# Mutating a minibinder against a putative pterin-4-alpha-carbinolamine dehydratase

The surface covered by the binder comprised a short helix, the loop after it and the N-terminal tail of the target, a putative bacterial pterin-4-alpha-carbinolamine dehydratase. The 89-residue minibinder faced it mainly with a four-stranded sheet.

Target: MNTMKLHQKKCVPCEGYEKPLEPLRVADYLAQVDAWQTDNKKIWKEFKFSDFKETMSFVNKVADLAEKEGHHPDMQVHYSRVKIELWTHAISGLSENDFILASKIDKLQ

Starting binder: QNFLISAEELANSPRKRRRSLRMLRREIGDRIPKGFVPISIFLDSDRKILRVVFVSEKGGEPEYKTVEKKLSSEEVEELKRFFKEVLSQ

In silico complex, binder last:
């Protein structure tokens, strides 16, 4: 009903025995983040910027965030675009952490 | 305040699914993607956004689409009443 906002949560390390989120749960998390795409194995979003300096500033903010949370995305950096990809290696799929970090990344803009 | 009609709620209640689909036809109309069904419905009352995740009806790997509607203050209040009613029943 009323839920804690994802960007306010803290990522919690996965122990590797947890199961990936099921598709129904993925859909609920996807509804709570801004324009991320999924294939139920990972989520991704492309961010666009006016120039390379703004692009790299965003990349560095994402890096700082990822280090603080202990959860890290894959990043593909172009001169005016960044594709961010999130999944949880320990469980070979999606976890709540992926959506927590996605929500926090959305707030960086 | 955020409100969610979860995928489990829609899957387990034909009544909630029918009521939600009727609301979505009213709110987003022709933006409902053909060949897709709603699977999760989210209201962000602070940002005044209705966001709906749809999933493909076809077999194989599921495909998702998201539709978002920016709301007026009046639409937010009407939708809050709808969400509270659906979620309390």
């Amino acid at each position: 009903m009323n839920t804690m906002k994802l960007h306010q949560k803290k990522c919690v390390p996965c122990e590797g025995y947890e199961k990936p989120l099921e598709p129904l749960r993925v859909a609920d998390y996807l509804a709570q983040v801004d324009a991320w795409q999924t294939d139920n194995k990972k989520i991704w979003k492309e961010f666009k910027f006016s120039d390379f300096k703004e692009t790299m500033s965003f990349v560095n903010k994402v890096a700082d965030l990822a280090e603080k949370e202990g959860h890290h995305p894959d990043m593909q950096v172009h001169y005016s675009r960044v594709k961010i990809e999130l999944w949880t290696h320990a469980i070979s799929g999606l976890s709540e952490n992926d959506f927590i970090l996605a929500s926090k990344i959305d707030k960086l803009q | 305040q955020n409100f969610l009609i979860s995928a489990e709620e829609l899957a387990n209640s034909p009544r909630k699914r029918r009521r939600s689909l009727r609301m979505l036809r009213r709110e987003i109309g022709d933006r409902i993607p053909k060949g897709f069904v709603p699977i999760s419905i989210f209201l962000d009352s602070d940002r005044k956004i209705l966001r709906v995740v749809f999933v493909s009806e076809k077999g194989g790997e599921p495909e998702y689409k998201t539709v978002e509607k920016k709301l007026s203050s009046e639409e937010v209040e009407e939708l809050k009443r709808f969400f509270k009613e659906v979620l309390s029943q």

All structures and effects here were model-based predictions, untested by experiment. Each variant was built on and compared with the template, the best design so far, and its mutations were kept only if it became the new template.

## Ser40Ile and Phe42Met

The binder's second strand received isoleucine in place of Ser40 and methionine in place of Phe42. Ser40 had touched target Ala27 and hydrogen-bonded to Asp28, while Phe42 had covered target Ala31 and Gln32. The substitutions sharply reduced predicted affinity, leaving no reliable binding arrangement. Losing the hydroxyl, the flat ring or both could have been responsible.

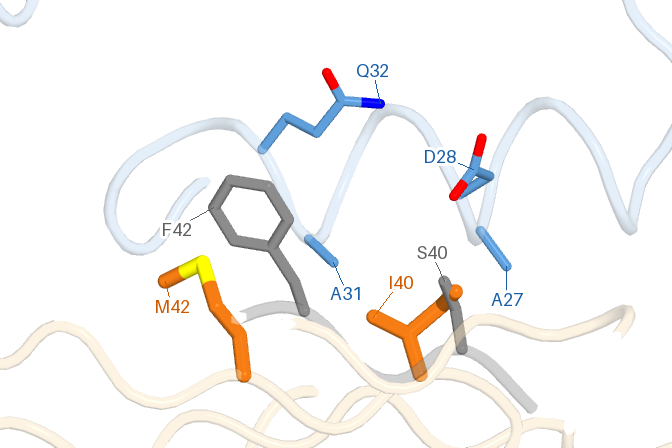
Ser40Ile and Phe42Met near target Ala27, Asp28, Ala31 and Gln32, with old side chains gray, new ones orange and target residues blue. Each close-up shows one of several predicted models, with close polar atoms joined by dashes; some don't hold up in repeat predictions, and the text doesn't count them.

## Asn2Leu, Ser40Asn, Tyr64Ser and Thr66Met

This variant had leucine in place of binder Asn2, asparagine for Ser40, serine for Tyr64 and methionine for Thr66. Asn2 had met target Lys5, Ser40 had bonded to Asp28, Tyr64 had touched Thr38 and hydrogen-bonded to Asn40, and Thr66 had grazed Leu30. The combination greatly impaired modelled binding. No dependable complex emerged, and the cause could not be assigned.

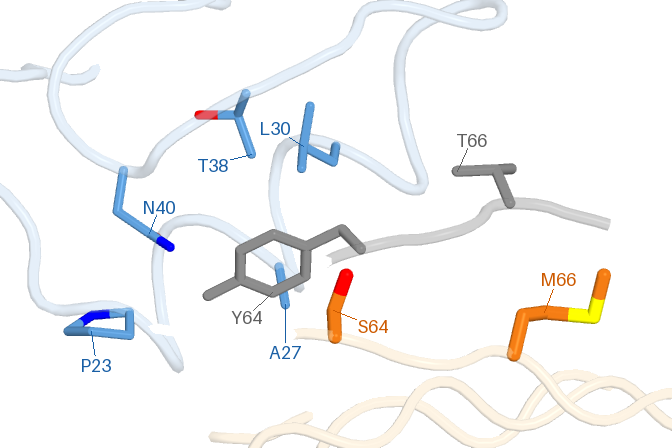
Tyr64Ser and Thr66Met near target Leu30, Thr38 and Asn40.

## Asn2Gln and Arg51Glu

Glutamine went in place of binder Asn2, beside target Lys5, and glutamate in place of third-strand Arg51, which had lain against target Ala31 and hydrogen-bonded to its backbone. The variant was expected to bind far less tightly than the template. Its placement was uncertain. Glutamate cannot replace arginine as a hydrogen-bond donor and may have been repelled by target Asp34.

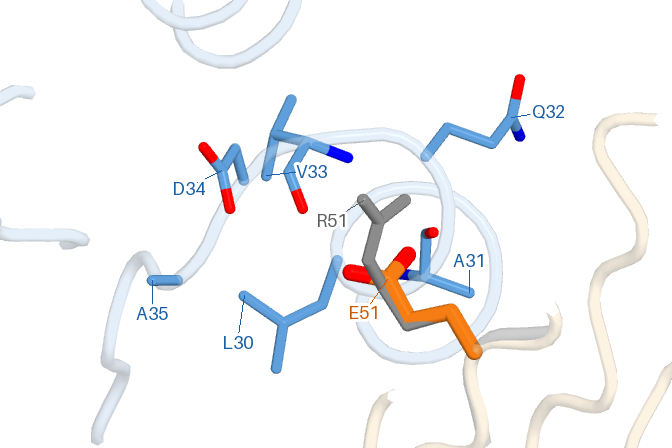
Arg51Glu, laid onto the earlier design's pose, near target Ala31, Val33 and Asp34.

## Ser40Asn and Tyr64Ser

Asparagine in place of binder Ser40 and serine in place of Tyr64 were tried together, altering the partners of target Asp28 and of Thr38 and Asn40, respectively. Our calculations indicated that the pair strongly disfavored complex formation. No trustworthy pose resulted, so these two sufficed without the earlier accompanying mutations. Asparagine may have crowded the helix, or serine left a gap.

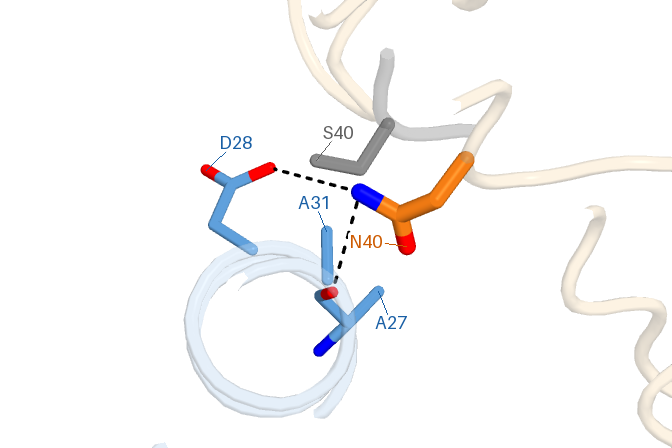
Ser40Asn near target Ala27, Asp28 and Ala31.

## Ala7Thr and Leu87Ala

Threonine went in place of Ala7 in the binder's first helix, and alanine in place of Leu87 in its last. Ala7 had touched target Leu24 and bonded through its backbone to Asp28; Leu87 had rested on target Met1. The predicted grip was much looser than before. Thr7 added hydrogen bonds to Asp28 and the Leu24 backbone, while Ala87 nearly lost Met1. These contacts did not readily explain so large a drop.

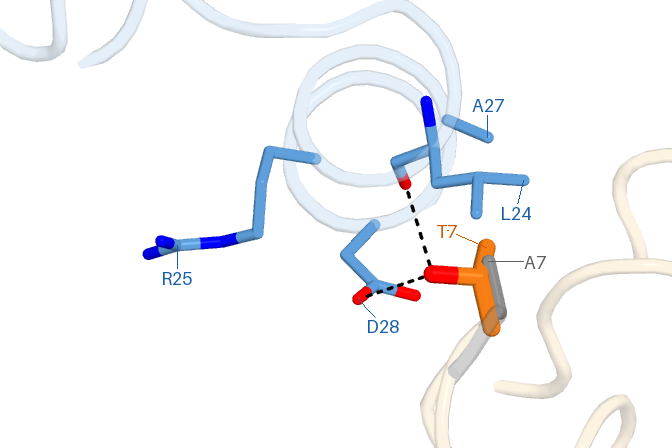
Ala7Thr near target Leu24 and Asp28.

## Tyr64Phe and Leu87Asn

The binder received phenylalanine in place of fourth-strand Tyr64, the hydrogen-bond partner of target Asn40, and asparagine in place of Leu87, which had contacted target Met1. Predicted affinity was higher, and this variant became the template.

Phe64 kept target Thr38 and reached Pro23, Ala27 and Leu30, while Asn87 only brushed Met1. Binder Pro62 gained contact with target Pro23 and a backbone hydrogen bond to Asn40. Without its hydroxyl, the ring probably settled better into this largely nonpolar patch, although neither mutation was tried alone.

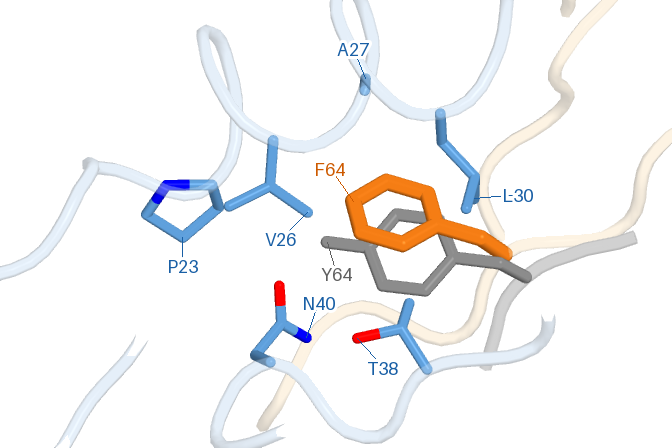
Tyr64Phe among target Pro23, Ala27, Leu30, Thr38 and Asn40.

## Leu4Arg, Ser40Thr, Asp46Asn and Arg47Lys

This variant carried arginine in place of binder Leu4, threonine for Ser40, asparagine for Asp46 and lysine for Arg47. Leu4 and Ser40 had both contacted target Asp28, Asp46 had formed a salt bridge with target Lys5, and Arg47 had no consistent partner. The substitutions severely reduced predicted affinity, with no credible docking. Crowding around Asp28 and removal of the salt bridge were both plausible causes.

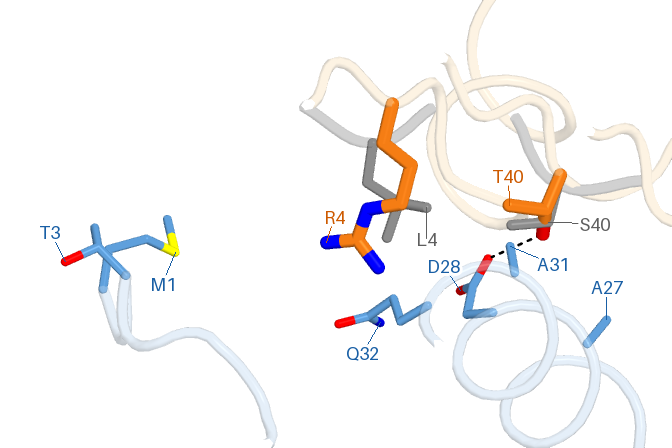
Ser40Thr and Leu4Arg near target Met1, Ala27, Asp28 and Ala31.

## Phe42Trp, Arg51His, Val53Leu and Phe64Tyr

Tryptophan went in place of binder Phe42, histidine of Arg51, leucine of Val53 and tyrosine of Phe64. The old residues had jointly covered the target helix from Pro23 to Gln32, with Arg51 bonding to the Ala31 and Val33 backbone. Modelled binding suffered greatly, and the complex could not be placed reliably. Larger side chains may not have fitted against the helix, and histidine probably lacked arginine's reach.

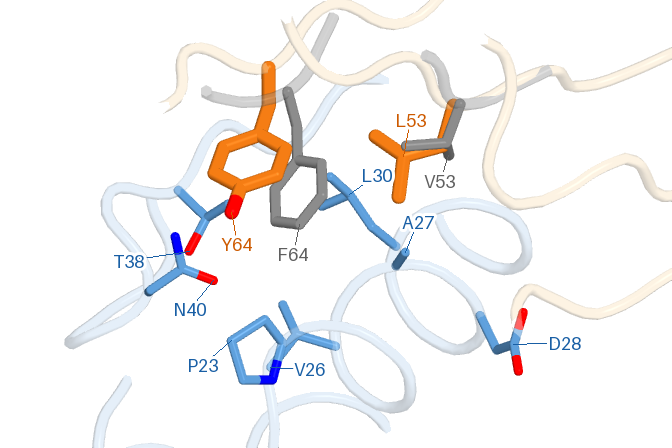
Phe64Tyr and Val53Leu, laid onto the earlier design's pose, near target Pro23, Ala27, Leu30 and Thr38.

## Asn87Asp

The only mutation was aspartate in place of binder Asn87, which had skimmed target Met1. The variant was expected to bind about as well as the template, which stayed. Asp87 leaned more fully on Met1, and binder Asn2 gained a backbone hydrogen bond with target Thr3. This peripheral position apparently tolerated a charge.

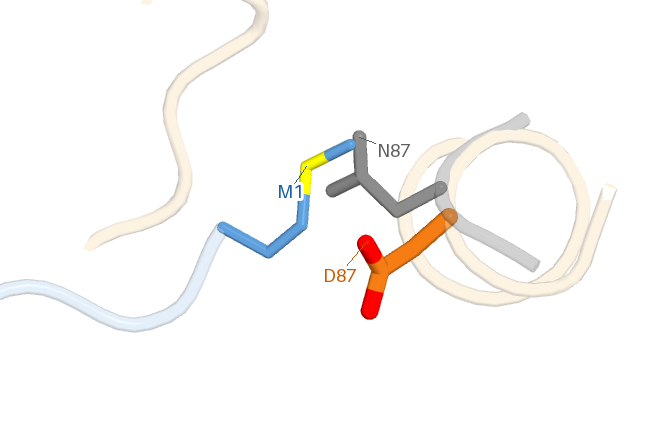
Asn87Asp beside target Met1.

## Gln1Met and Asn2Asp

Methionine went in place of binder Gln1, which had grazed target Asn2 and Lys5, and aspartate in place of binder Asn2, which had touched Lys5. Our calculations indicated that the pair was roughly neutral toward complex formation. The new methionine met target Asn2, Asp2 stayed against Lys5, and binder Arg47 paired with target Asp34. The added contacts may have been too exposed to matter.

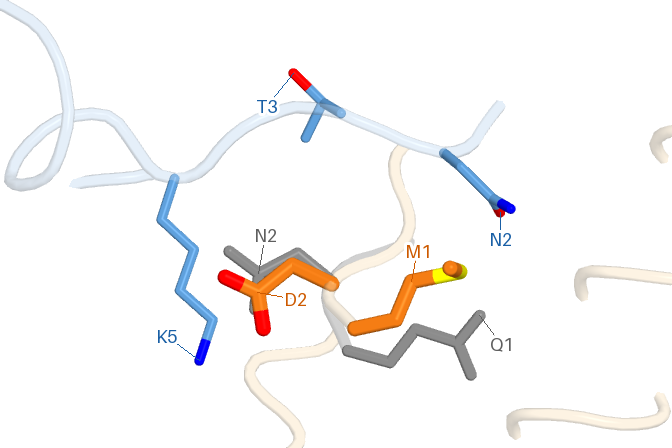
Asn2Asp and Gln1Met beside target Asn2, Thr3 and Lys5.

## Asn2Gln, Val55Ile, Pro62Tyr and Glu63Tyr

The binder received glutamine in place of Asn2, isoleucine for Val55, and tyrosine for both Pro62 and Glu63. Asn2 had touched target Lys5, and Pro62 had contacted Pro23 and Asn40; the others had no lasting contacts. The predicted grip was tighter than before, and all four entered the template.

Gln2 kept target Lys5, Tyr62 lay on Pro23, Ile55 grazed it, and Tyr63 stayed clear. Binder Phe64 reached target Asn40, and Arg47 formed a salt bridge with Asp34. Fuller coverage of Pro23 may have helped, but no mutation could be credited individually.

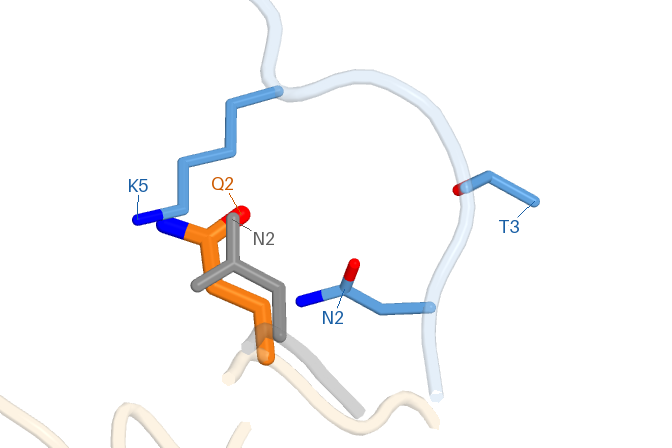
Asn2Gln beside target Asn2, Thr3 and Lys5.

## Gln2Asn and Arg51Lys

Asparagine went in place of binder Gln2, beside target Lys5, and lysine in place of Arg51, which now bonded to both the target backbone and Asp34. Predicted affinity was far lower. Lys51 kept the bonds to Ala31 and Val33 but lost the salt bridge, and Asn2 scarcely reached Lys5. Since earlier templates had carried Asn2, suspicion fell on lysine, which lacks arginine's broad hydrogen-bonding head.

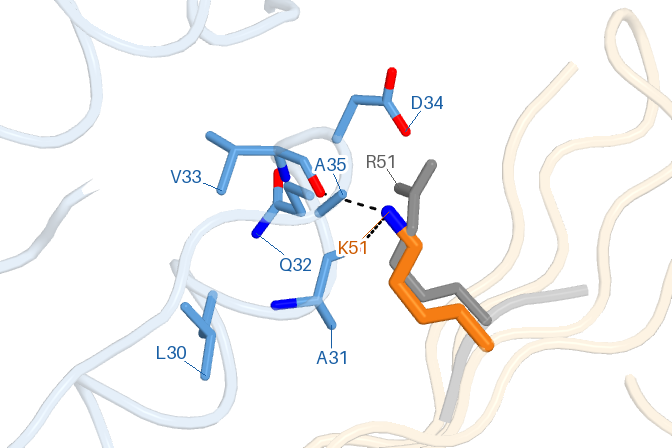
Arg51Lys near target Ala31, Val33 and Asp34.

## Gln1Asn, Gln2Leu, Ile55Val and Phe64Leu

This variant had asparagine in place of binder Gln1, leucine for Gln2, valine for Ile55 and leucine for Phe64. The glutamines had bordered the target's tail, Ile55 had brushed Pro23, and Phe64 had filled the patch between the helix and Asn40. The substitutions greatly reduced predicted affinity.

Leu2 still touched target Lys5, but Asn1 and Val55 lost contact, Leu64 retained only Leu30 and Thr38, and binder Arg47 lost its salt bridge. Incomplete filling of the patch probably contributed.

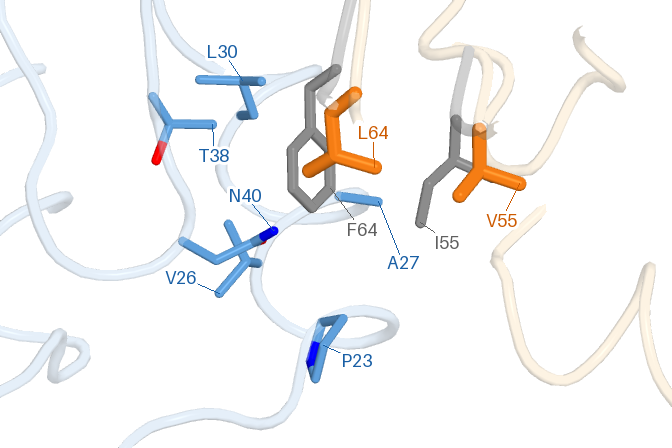
Phe64Leu and Ile55Val near target Pro23, Val26, Ala27, Leu30 and Thr38.

## Pro38Ala

The single mutation was alanine in place of Pro38, a second-strand binder residue without a persistent target contact. It improved modelled binding and was carried into the template.

Ala38 only brushed target Leu24, and binder Ile39 lost Leu24 and Ala27. However, binder Gln2 and Leu4 gained backbone hydrogen bonds with target Thr3 and Met1, respectively, and Phe3 met target Asn2. Removing proline's constraint may have let the sheet adjust and pair with the tail.

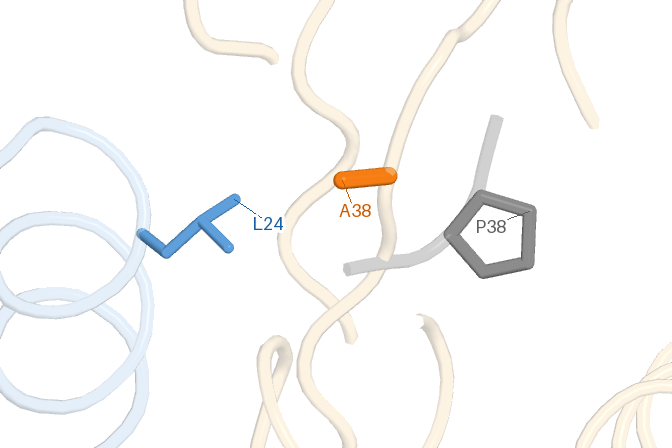
Pro38Ala beside target Leu24, with the old binder laid onto the new pose.

## Gln2Asp and Arg51Lys

Aspartate went in place of binder Gln2, the partner of target Thr3 and Lys5, and lysine in place of Arg51, the partner of Ala31, Val33 and Asp34. The variant was expected to bind much less tightly than the template. Lys51 kept only the Val33 bond, and the backbone pairing with the tail disappeared. Asp2 had been tolerated earlier, which again suggested lysine, though either could have mattered here.

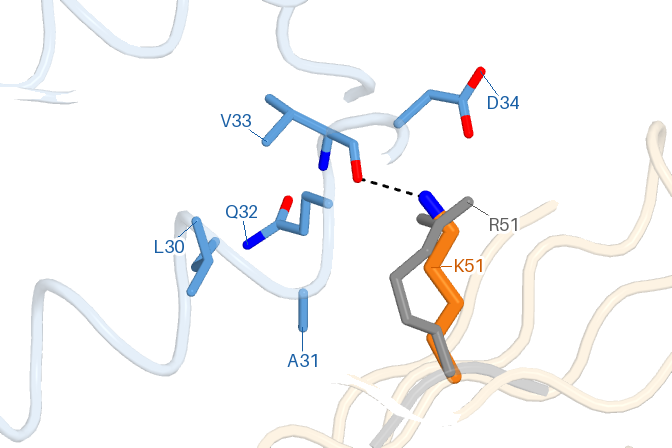
Arg51Lys near target Ala31, Val33 and Asp34.

## Gln1Met, Gln2Phe, Val53Thr and Phe64Asn

The binder received methionine in place of Gln1, phenylalanine for Gln2, threonine for Val53 and asparagine for Phe64. The glutamines had adjoined the target's tail, Val53 had covered Ala27, Leu30 and Ala31, and Phe64 the neighboring patch. Our calculations indicated that the set strongly disfavored complex formation.

Phe2 touched target Met4 and Lys5, but the backbone pairing was lost. Thr53 made only glancing contacts, and Asn64 kept just Leu30. Polar side chains probably suited this nonpolar face poorly.

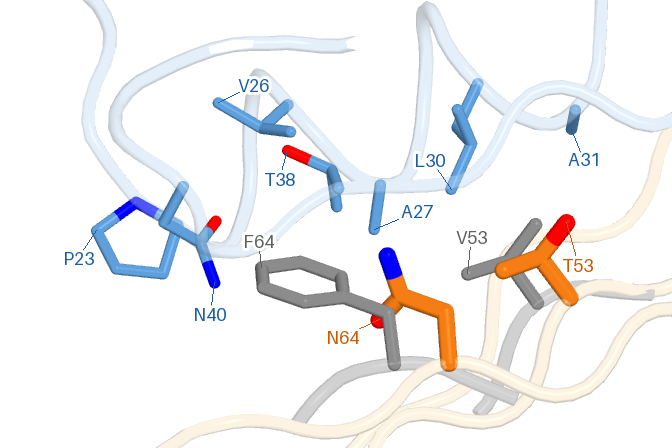
Phe64Asn and Val53Thr near target Pro23, Ala27, Leu30, Ala31 and Thr38.

## What the target wanted

The best design was the Pro38Ala variant, which also carried Gln2, Ile55, Tyr62, Tyr63, Phe64 and Asn87. Its interface was modelled confidently, and it was predicted to bind far better than the starting binder.

Final binder: QQFLISAEELANSPRKRRRSLRMLRREIGDRIPKGFVAISIFLDSDRKILRVVFISEKGGEYYFKTVEKKLSSEEVEELKRFFKEVNSQ

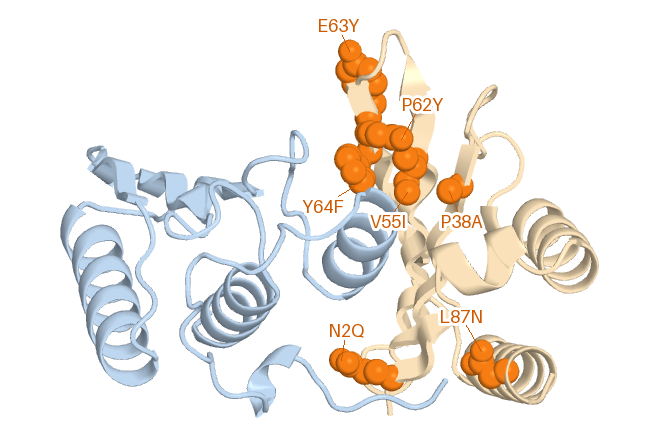
The final complex, with the target pale blue, the binder pale orange and side chains differing from the start as orange spheres.

The predictions favored nonpolar coverage of the target helix: binder Phe64 between Pro23, Leu30 and Thr38, compact Val53 over Ala27 and Ala31, Phe42 over Ala31 and Gln32, and Ile55 and Tyr62 near the helix's start. They favored small residues at binder positions 7 and 40, bonding to target Asp28 through the alanine backbone and serine hydroxyl. Binder Arg51 engaged the target's Ala31 and Val33 backbone and joined Arg47 at Asp34, while Asp46 paired with target Lys5. Alanine at binder position 38 was preferred to proline, apparently helping the first strand pair with the tail, and binder positions 1, 2 and 87 tolerated some variation.

The predictions argued against replacing binder Arg51, even with lysine, enlarging Ser40 or Ala7, or putting smaller or polar residues at position 64. These cautions all came from combined mutations, so they remained inferences about the individual positions.